# Reshaping a minibinder against a DUF222 domain protein

The target was a DUF222 domain-containing protein from an unclassified Pseudoclavibacter, possibly just one domain of it.

Target sequence: MDALLLNERKDEIRQLRAAELTRLADRTSTLDDLLERASTPEGEPLRRLRILQVLVTAGVANAVAVRAIRLAVDEVEESVDRPTTLTLAWLMDARSGARRLDALGDALTDREVAPGRGYPFAAPSRVRR

Starting binder: MTEENRKSFALIYRTAKLVHEEAEREGLLPKGLSPPLRYLINNRPSFRRIAEWIERGEVSPDTDPEEVARRFLREAREAA

Modelled complex:
């Protein structure tokens, strides 16, 4: 009985992740839909998805995604042994003050953008590059 | 991830999404960005500011995201 319930839960987790990745691959949902869903209490299985898998499924070339993750880790000045194994939980950790999200966004656009107090009514400043 | 950490992130992300939706309605967002990445890129300026409010204790992680977004937009209009 307990083993059957555990297998049912594992199957549910696999189906949840597969459905989300399929919607992302089919472009019927976006990365922001996934991150929003991952931020819910029910989203813990989604928070274990690797950032690399998510980016590649969203259409980012593998080499570009690897470089962007490494650049984001460097920007936040963290020592991470295997950056390609980082998950959405790392990305979504509010204790970083959203620095990880900001750094990944900068790395994916090759732009650094200073937060402006007037956003969205005034354009954010490009700081360098 | 602790429940407090999850709540804080959820507030940051929901608030930023509400701000993004208002910017879209007003036609303020740049065109040509890839749809899968658009939100992450367009909302970078708001993530840090909302996170700072939570860190300073100005906003509780339990606060209604719509209330935080209204504050954000009001202050942004005043600063523009």
């Amino acid at each position: 009985m307990d083993a059957l319930l555990l297998n049912e839960r594992k199957d549910e987790i696999r189906q949840l992740r597969a459905a989300e990745l399929t919607r992302l691959a089919d472009r019927t949902s976006t990365l922001d839909d996934l991150l929003e869903r991952a931020s819910t209490p029910e989203g813990e299985p989604l928070r274990r998805l690797r950032i690399l898998q998510v980016l590649v499924t969203a259409g980012v070339a593998n080499a570009v995604a690897v470089r962007a993750i490494r650049l984001a880790v460097d920007e936040v000045e963290e020592s991470v042994d295997r950056p390609t194994t980082l998950t959405l939980a790392w990305l979504m950790d509010a204790r970083s003050g959203a620095r990880r999200l900001d750094a990944l966004g900068d790395a994916l656009t090759d732009r650094e953008v200073a937060p402006g107090r007037g956003y969205p009514f005034a354009a954010p400043s490009r700081v360098r590059r | 991830m602790t429940e407090e950490n999850r709540k804080s992130f959820a507030l940051i992300y929901r608030t930023a999404k509400l701000v993004h939706e208002e910017a879209e309605r007003e036609g303020l967002l740049p065109k040509g960005l890839s749809p899968p990445l658009r939100y992450l890129i367009n909302n970078r300026p708001s993530f840090r500011r909302i996170a700072e409010w939570i860190e300073r204790g100005e906003v509780s992680p339990d606060t209604d995201p719509e209330e935080v977004a209204r504050r954000f937009l009001r202050e942004a209009r005043e600063a523009a």

The binder was an 80-residue design with three helices. Helix 1 lay along the target's D32 to P41 stretch and reached target M92 to A94. Helix 2 ran beside target L101 to T109, while helix 3 and the end of helix 1 met the target loop carrying Y119, P120 and F121. All structures and outcomes here were computed, not measured, with each swap's effect inferred from the predicted interface.

## Mutant 1: K17->R, P36->N

Binder K17, in helix 1, formed salt bridges with target D33 and E36, and loop residue P36 made a backbone hydrogen bond to target L31. The mutant carrying K17->R and P36->N was predicted to bind more tightly than the start, and became the current lead.

R17 kept those bridges and also reached target D32, while N36 hydrogen-bonded to the backbone of target A58. Arginine's broad charged tip suits clustered acids, and asparagine can donate hydrogen bonds where proline cannot, so either swap could have helped.

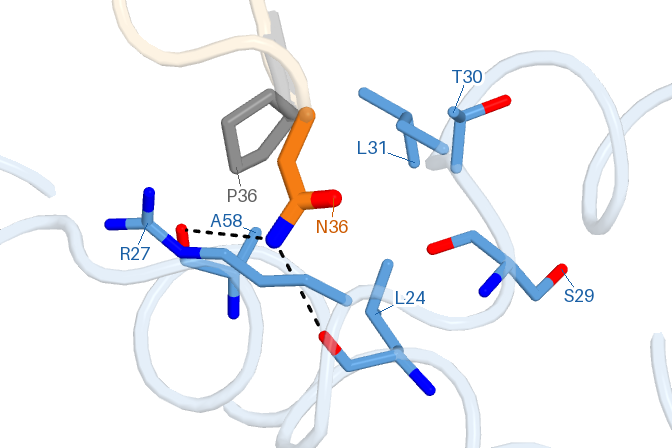
P36->N near target L24, L31 and A58, with the old side chain gray, the new one orange and target residues blue. Each close-up shows one of several predicted models, with close polar atoms joined by dashes; only those that persist from model to model count as bonds in the text.

## Mutant 2: V19->W, P45->V

Binder V19, in helix 1, rested on target P120, and P45, in helix 2, had no steady partner. With V19->W and P45->V, the binder was predicted to grip worse than the current lead, which stayed.

Both new side chains met target F121, but binder positions 19 and 73 lost target P120. The added bulk may have displaced this target loop.

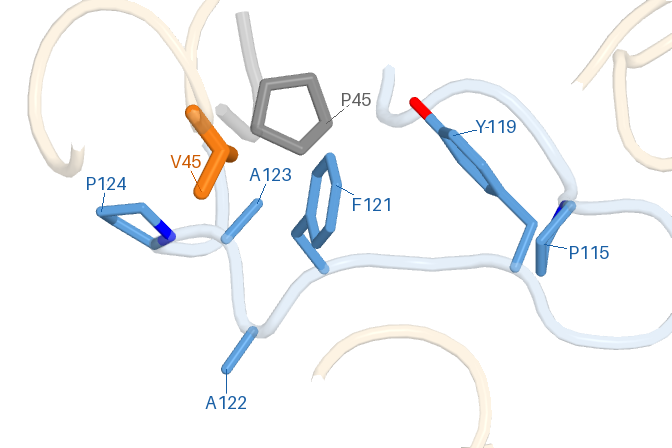
P45->V near target P115, Y119 and F121.

## Mutant 3: N36->H, R44->W

Binder N36 bonded to target A58, and R44, in helix 2, formed salt bridges with target D102 and D106. Together, N36->H and R44->W left predicted binding about as it was, and neither was kept.

H36 lay against target R27 and W44 against target P115. These contacts, with others gained elsewhere, may have offset the lost polar bonds.

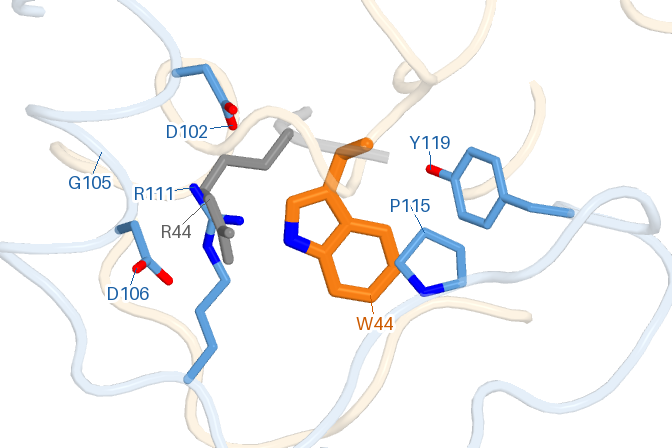
R44->W near target D102, D106 and P115.

## Mutant 4: S34->N

Binder S34 sat in the loop before helix 2, without a steady target contact. S34->N gave a tighter predicted binder than the current lead and was carried forward.

N34 had no steady partner either. Elsewhere, binder L28 gained target F121 while V19 lost target P120, but the contacts did not clearly explain the gain.

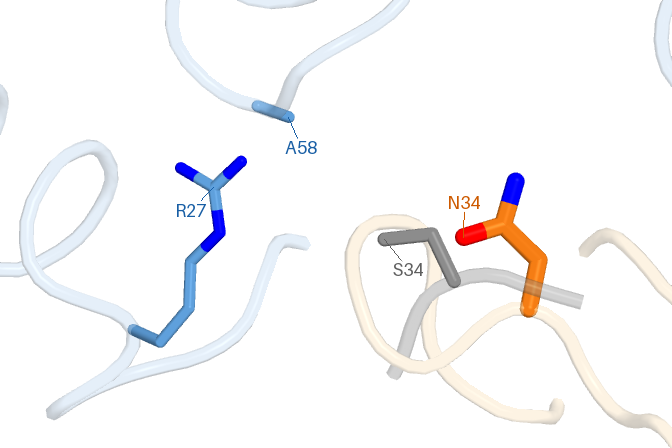
S34->N near target R27 and A58.

## Mutant 5: Y13->L

Binder Y13, in helix 1, hydrogen-bonded to target D32 and also touched L35, E36 and L101. With Y13->L, the modelled grip was about the same, so the current lead stood.

Leucine retained only target L35 and E36, and binder N5 and F9 rearranged around target M92 to A94. The ring and its hydroxyl appeared dispensable.

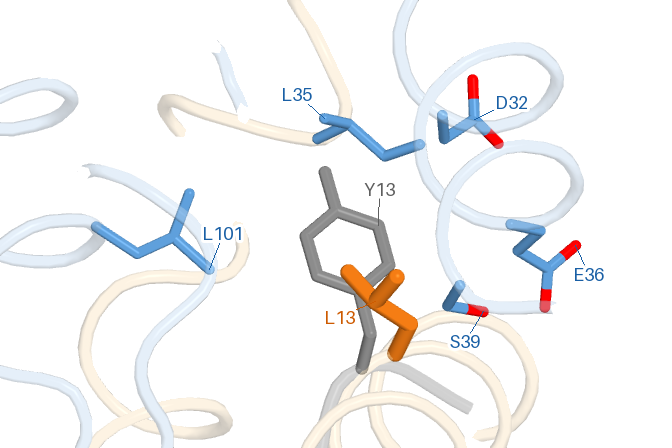
Y13->L near target D32, L35, E36 and L101.

## Mutant 6: Y13->L, H20->F

Here Y13->L, at the tyrosine bonded to target D32, was paired with H20->F, at a helix 1 residue that only grazed target Y119. The pair left expected binding essentially unchanged and was not adopted.

L13 again met target L35 and E36. F20 merely brushed target Y119, probably too lightly for its hydrophobic ring to matter.

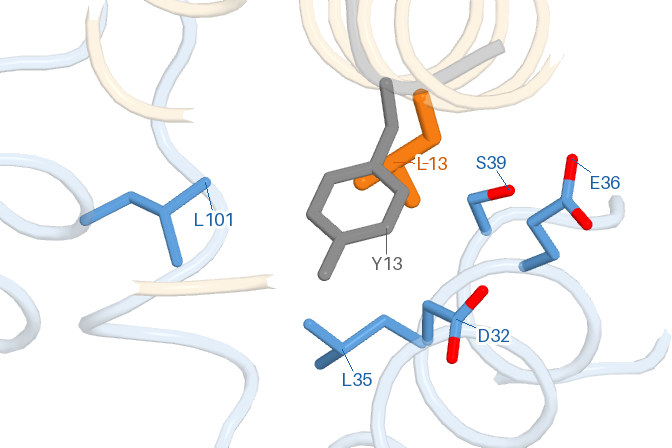
Y13->L near target D32, L35, E36 and S39.

## Mutant 7: Y13->L, S46->A

Y13->L again replaced the tyrosine beside target D32 and L35, now with S46->A at a helix 2 position lacking steady target contact. The result was a tighter predicted binder, which became the current lead.

L13 sat as before, and A46 found no partner. Since Y13->L alone had been neutral, the gain probably came from S46->A or the combination. Alanine favors helices and may have steadied helix 2.

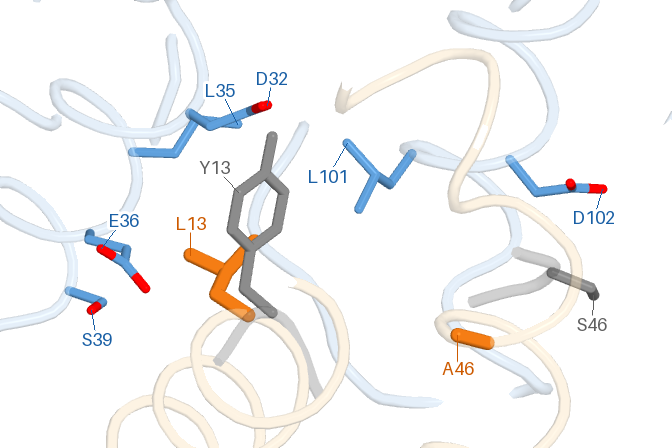
Y13->L and S46->A near target L35, E36, L101 and D102.

## Mutant 8: H20->F

Binder H20 still just skimmed target Y119. With H20->F alone, the binder was predicted to grip about as well as the current lead, which was retained.

F20 made no steady contact, again suggesting that this position contributed little.

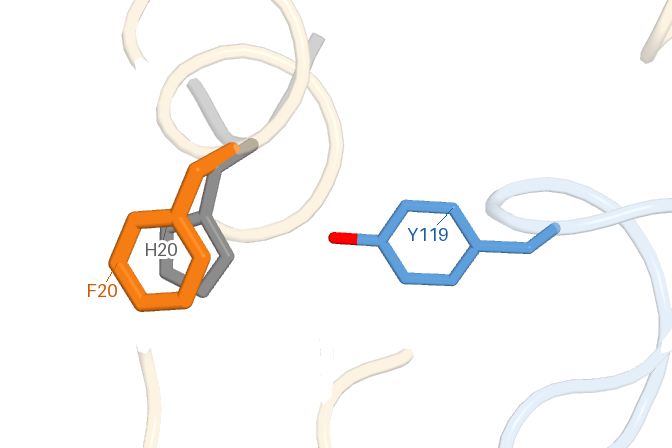
H20->F near target Y119.

## Mutant 9: M1->V, L37->W

Binder M1, at the N-terminus, touched target R47 and M92, and L37, in helix 2, touched target V60 and L108. M1->V with L37->W reduced predicted binding, and both were dropped.

The shorter V1 lost its partners. W37 lay over target A58 to V60 but no longer met L108, perhaps because it was too large for leucine's place. Either change could have been responsible.

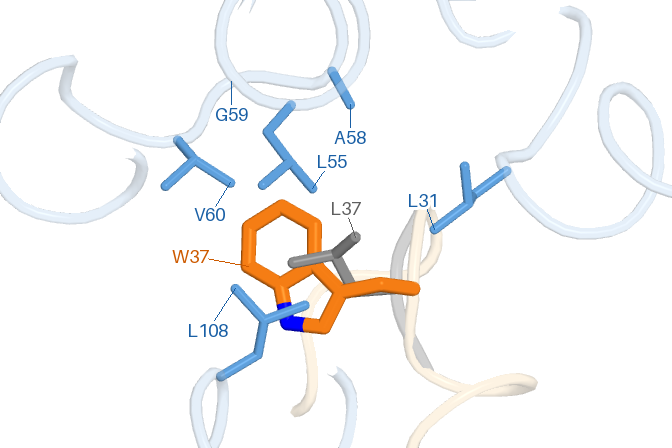
L37->W near target A58, G59, V60 and L108.

## Mutant 10: M1->F, E22->D, E26->I, A51->S

Binder M1 met target R47 and M92, helix 1 residues E22 and E26 leaned on target F121, and A51, in helix 2, sat against target G97 and A98. Combining M1->F, E22->D, E26->I and A51->S produced a far looser predicted binder than the current lead, and it was discarded.

F1 kept methionine's partners, and S51 added hydrogen bonds to the backbone of target A94, G97 and A98. However, D22 and I26 both lost target F121, and binder V19 lost target P120. A weakened hold on that loop was a plausible cause, though no swap was isolated.

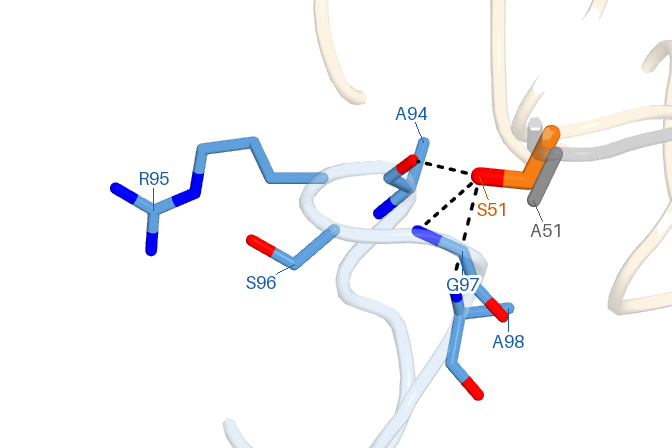
A51->S near target A94, G97 and A98.

## Mutant 11: E26->L, K31->Q, Y39->R, A80->H

Binder E26 and the C-terminal A80 touched target F121, Y39 in helix 2 lay against target D32, and loop residue K31 had no steady partner. With E26->L, K31->Q, Y39->R and A80->H, the computed grip improved, and all four entered the current lead.

L26 covered target P120 and F121, H80 met target F121 and A122, and Q31 remained free. R39 formed salt bridges with target D32 and D33 and a hydrogen bond with T30. Placing leucine against nonpolar rings and arginine against acids made chemical sense, but the credit could not be divided.

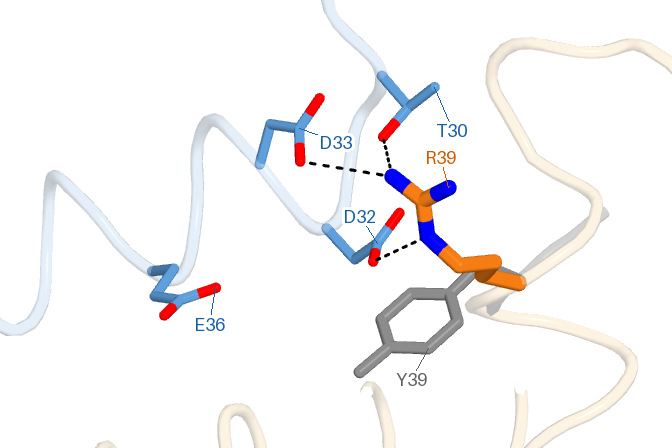
Y39->R near target T30, D32 and D33.

## Mutant 12: R17->N, H20->L, R39->Y, N43->Q

Binder R17 and R39 both bridged to target D32 and D33, with R17 also reaching E36. Binder H20 grazed target Y119, to which N43, in helix 2, hydrogen-bonded. The swaps R17->N, H20->L, R39->Y and N43->Q lowered predicted binding and were set aside.

N17 only hydrogen-bonded to target E36, and Y39 rested on target T30 and D32. Q43 switched to target D32, while L20 stayed marginal. Removing both positive charges from this acidic patch was the likeliest cost.

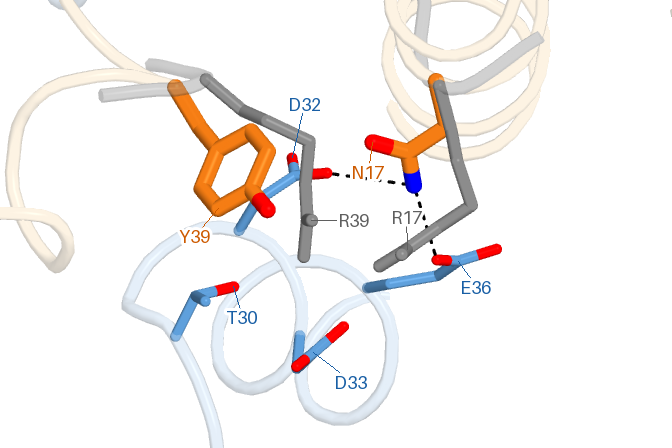
R39->Y and R17->N near target T30, D32, D33 and E36.

## Mutant 13: A76->G

Binder A76, in helix 3, rested against target F121. A76->G yielded about as tight a predicted binder as the current lead and was not kept.

Glycine scarcely reached the ring. Other binder residues surrounding target F121 probably made one methyl group expendable.

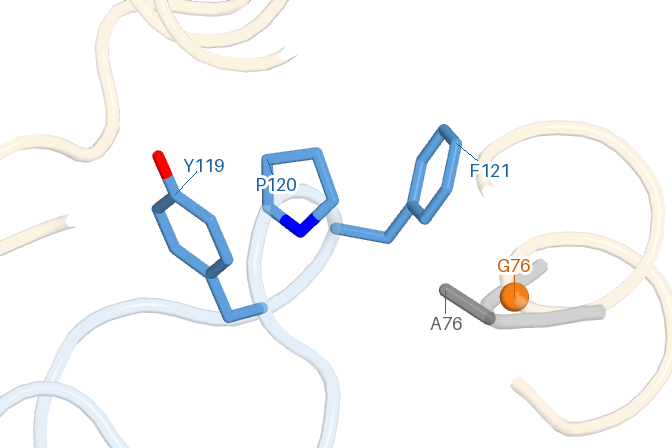
A76->G near target Y119, P120 and F121.

## Mutant 14: F9->V, L26->F, R48->K, E55->Q

In helix 1, binder F9 touched target M92 to A94 and L101, and L26 covered target P120 and F121. In helix 2, R48 bridged to target D102 and E55 bonded to the backbone of target S96. With F9->V, L26->F, R48->K and E55->Q, the expected grip was about the same, and the current lead held.

V9 lost target L101, while F26 kept leucine's partners. K48 touched target D102 without a salt bridge, and Q55 only brushed target S96 and G97. The lost contacts were apparently minor, or were offset by the larger F26.

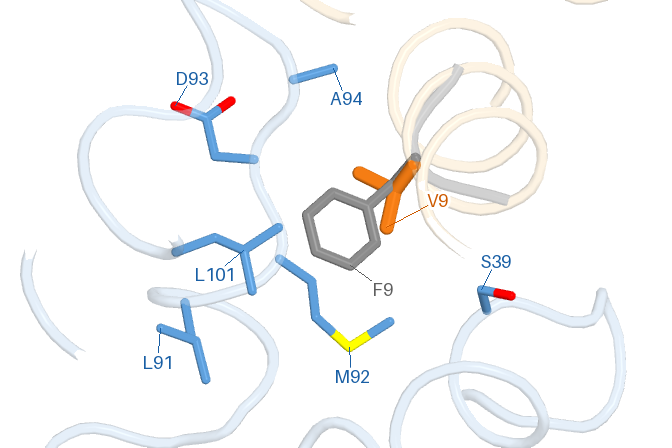
F9->V near target M92, D93, A94 and L101.

## Mutant 15: M1->L, R39->W, I41->P, R48->E

Binder M1 met target R47 and M92, R39 bridged to target D32 and D33, and R48 bridged to target D102. I41, in helix 2, lightly touched the target around G105 and T109. Together, M1->L, R39->W, I41->P and R48->E sharply reduced predicted binding, and none was kept.

L1 shifted to target D93. W39 lay on target L31, D32 and L35 and hydrogen-bonded to D32, but the salt bridges were gone. E48 put a negative charge beside target D102, and P41, still marginal, may have distorted helix 2. Any of these could have contributed.

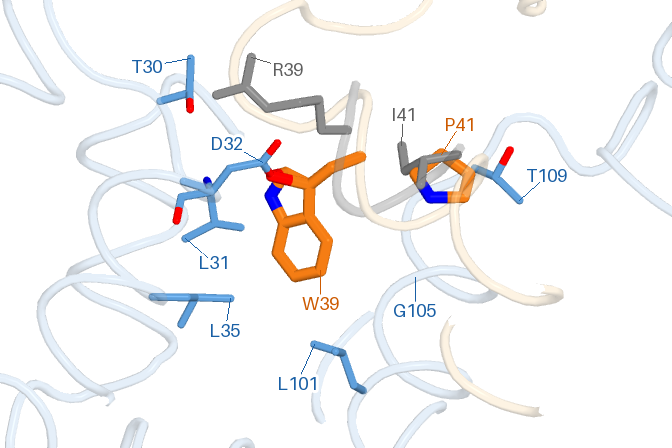
R39->W and I41->P near target D32, L35, G105 and T109.

## Mutant 16: F9->L, N36->H, R44->K, E55->D

Binder F9 touched target M92 to A94 and L101, and N36 bonded to the backbone of target L24, L31 and A58. Binder R44 engaged target D102 and D106, and E55 bonded to target S96. F9->L, N36->H, R44->K and E55->D made a looser predicted binder, leaving the current lead in place.

L9 lost target L101, and H36 traded its hydrogen bond with target A58 for one with S29. K44 kept the salt bridges but lost a bond to target D102's backbone, while D55 bonded to target S96 and G97. Similar losses had been tolerated earlier, so the contacts offered no single explanation.

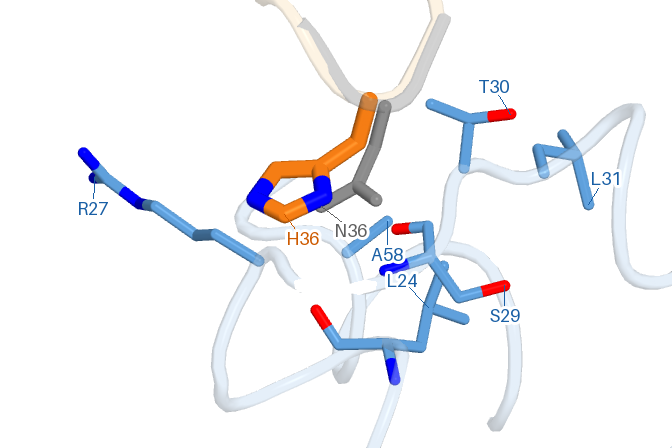
N36->H near target L24, R27, S29 and A58.

## What this target wants from a binder

The best design was mutant 11, predicted to bind far better than the start, with a confidently modelled interface. It carried Y13->L, K17->R, E26->L, K31->Q, S34->N, P36->N, Y39->R, S46->A and A80->H.

Final binder: MTEENRKSFALILRTARLVHEEAERLGLLPQGLNPNLRRLINNRPAFRRIAEWIERGEVSPDTDPEEVARRFLREAREAH

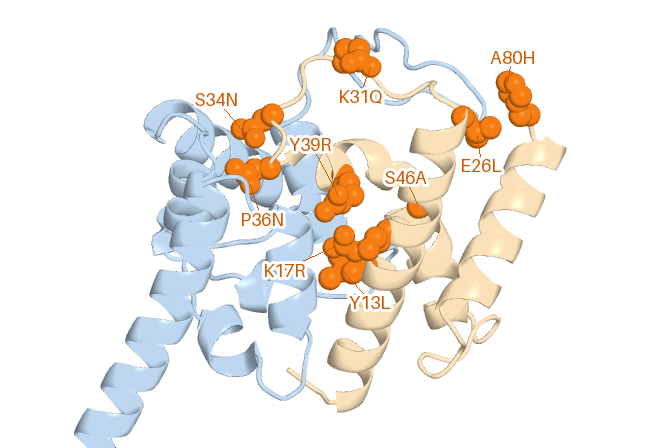
The whole final complex, with the target pale blue, the binder pale orange and side chains that differ from the start as orange spheres.

The predictions favored arginine at binder positions 17 and 39, facing target D32, D33 and E36, and nonpolar cover for target Y119 to F121 from binder V19, L26, L28 and helix 3. They also favored asparagine at binder 34 and 36, both bonded to target A58's backbone in the final model, and alanine at 46 alongside leucine at 13. Binder R44 and R48 complemented target D102 and D106, although mutants lacking either one's salt bridges could hold level. Binder positions 13, 20 and 76 tolerated the swaps tried.

The changes to avoid came from combined swaps, so they remain tentative: removing positive charge near target D32, placing an acid at binder 48, putting proline at 41, introducing tryptophan at 19 or 37, and losing contact with target P120 and F121 from the end of helix 1.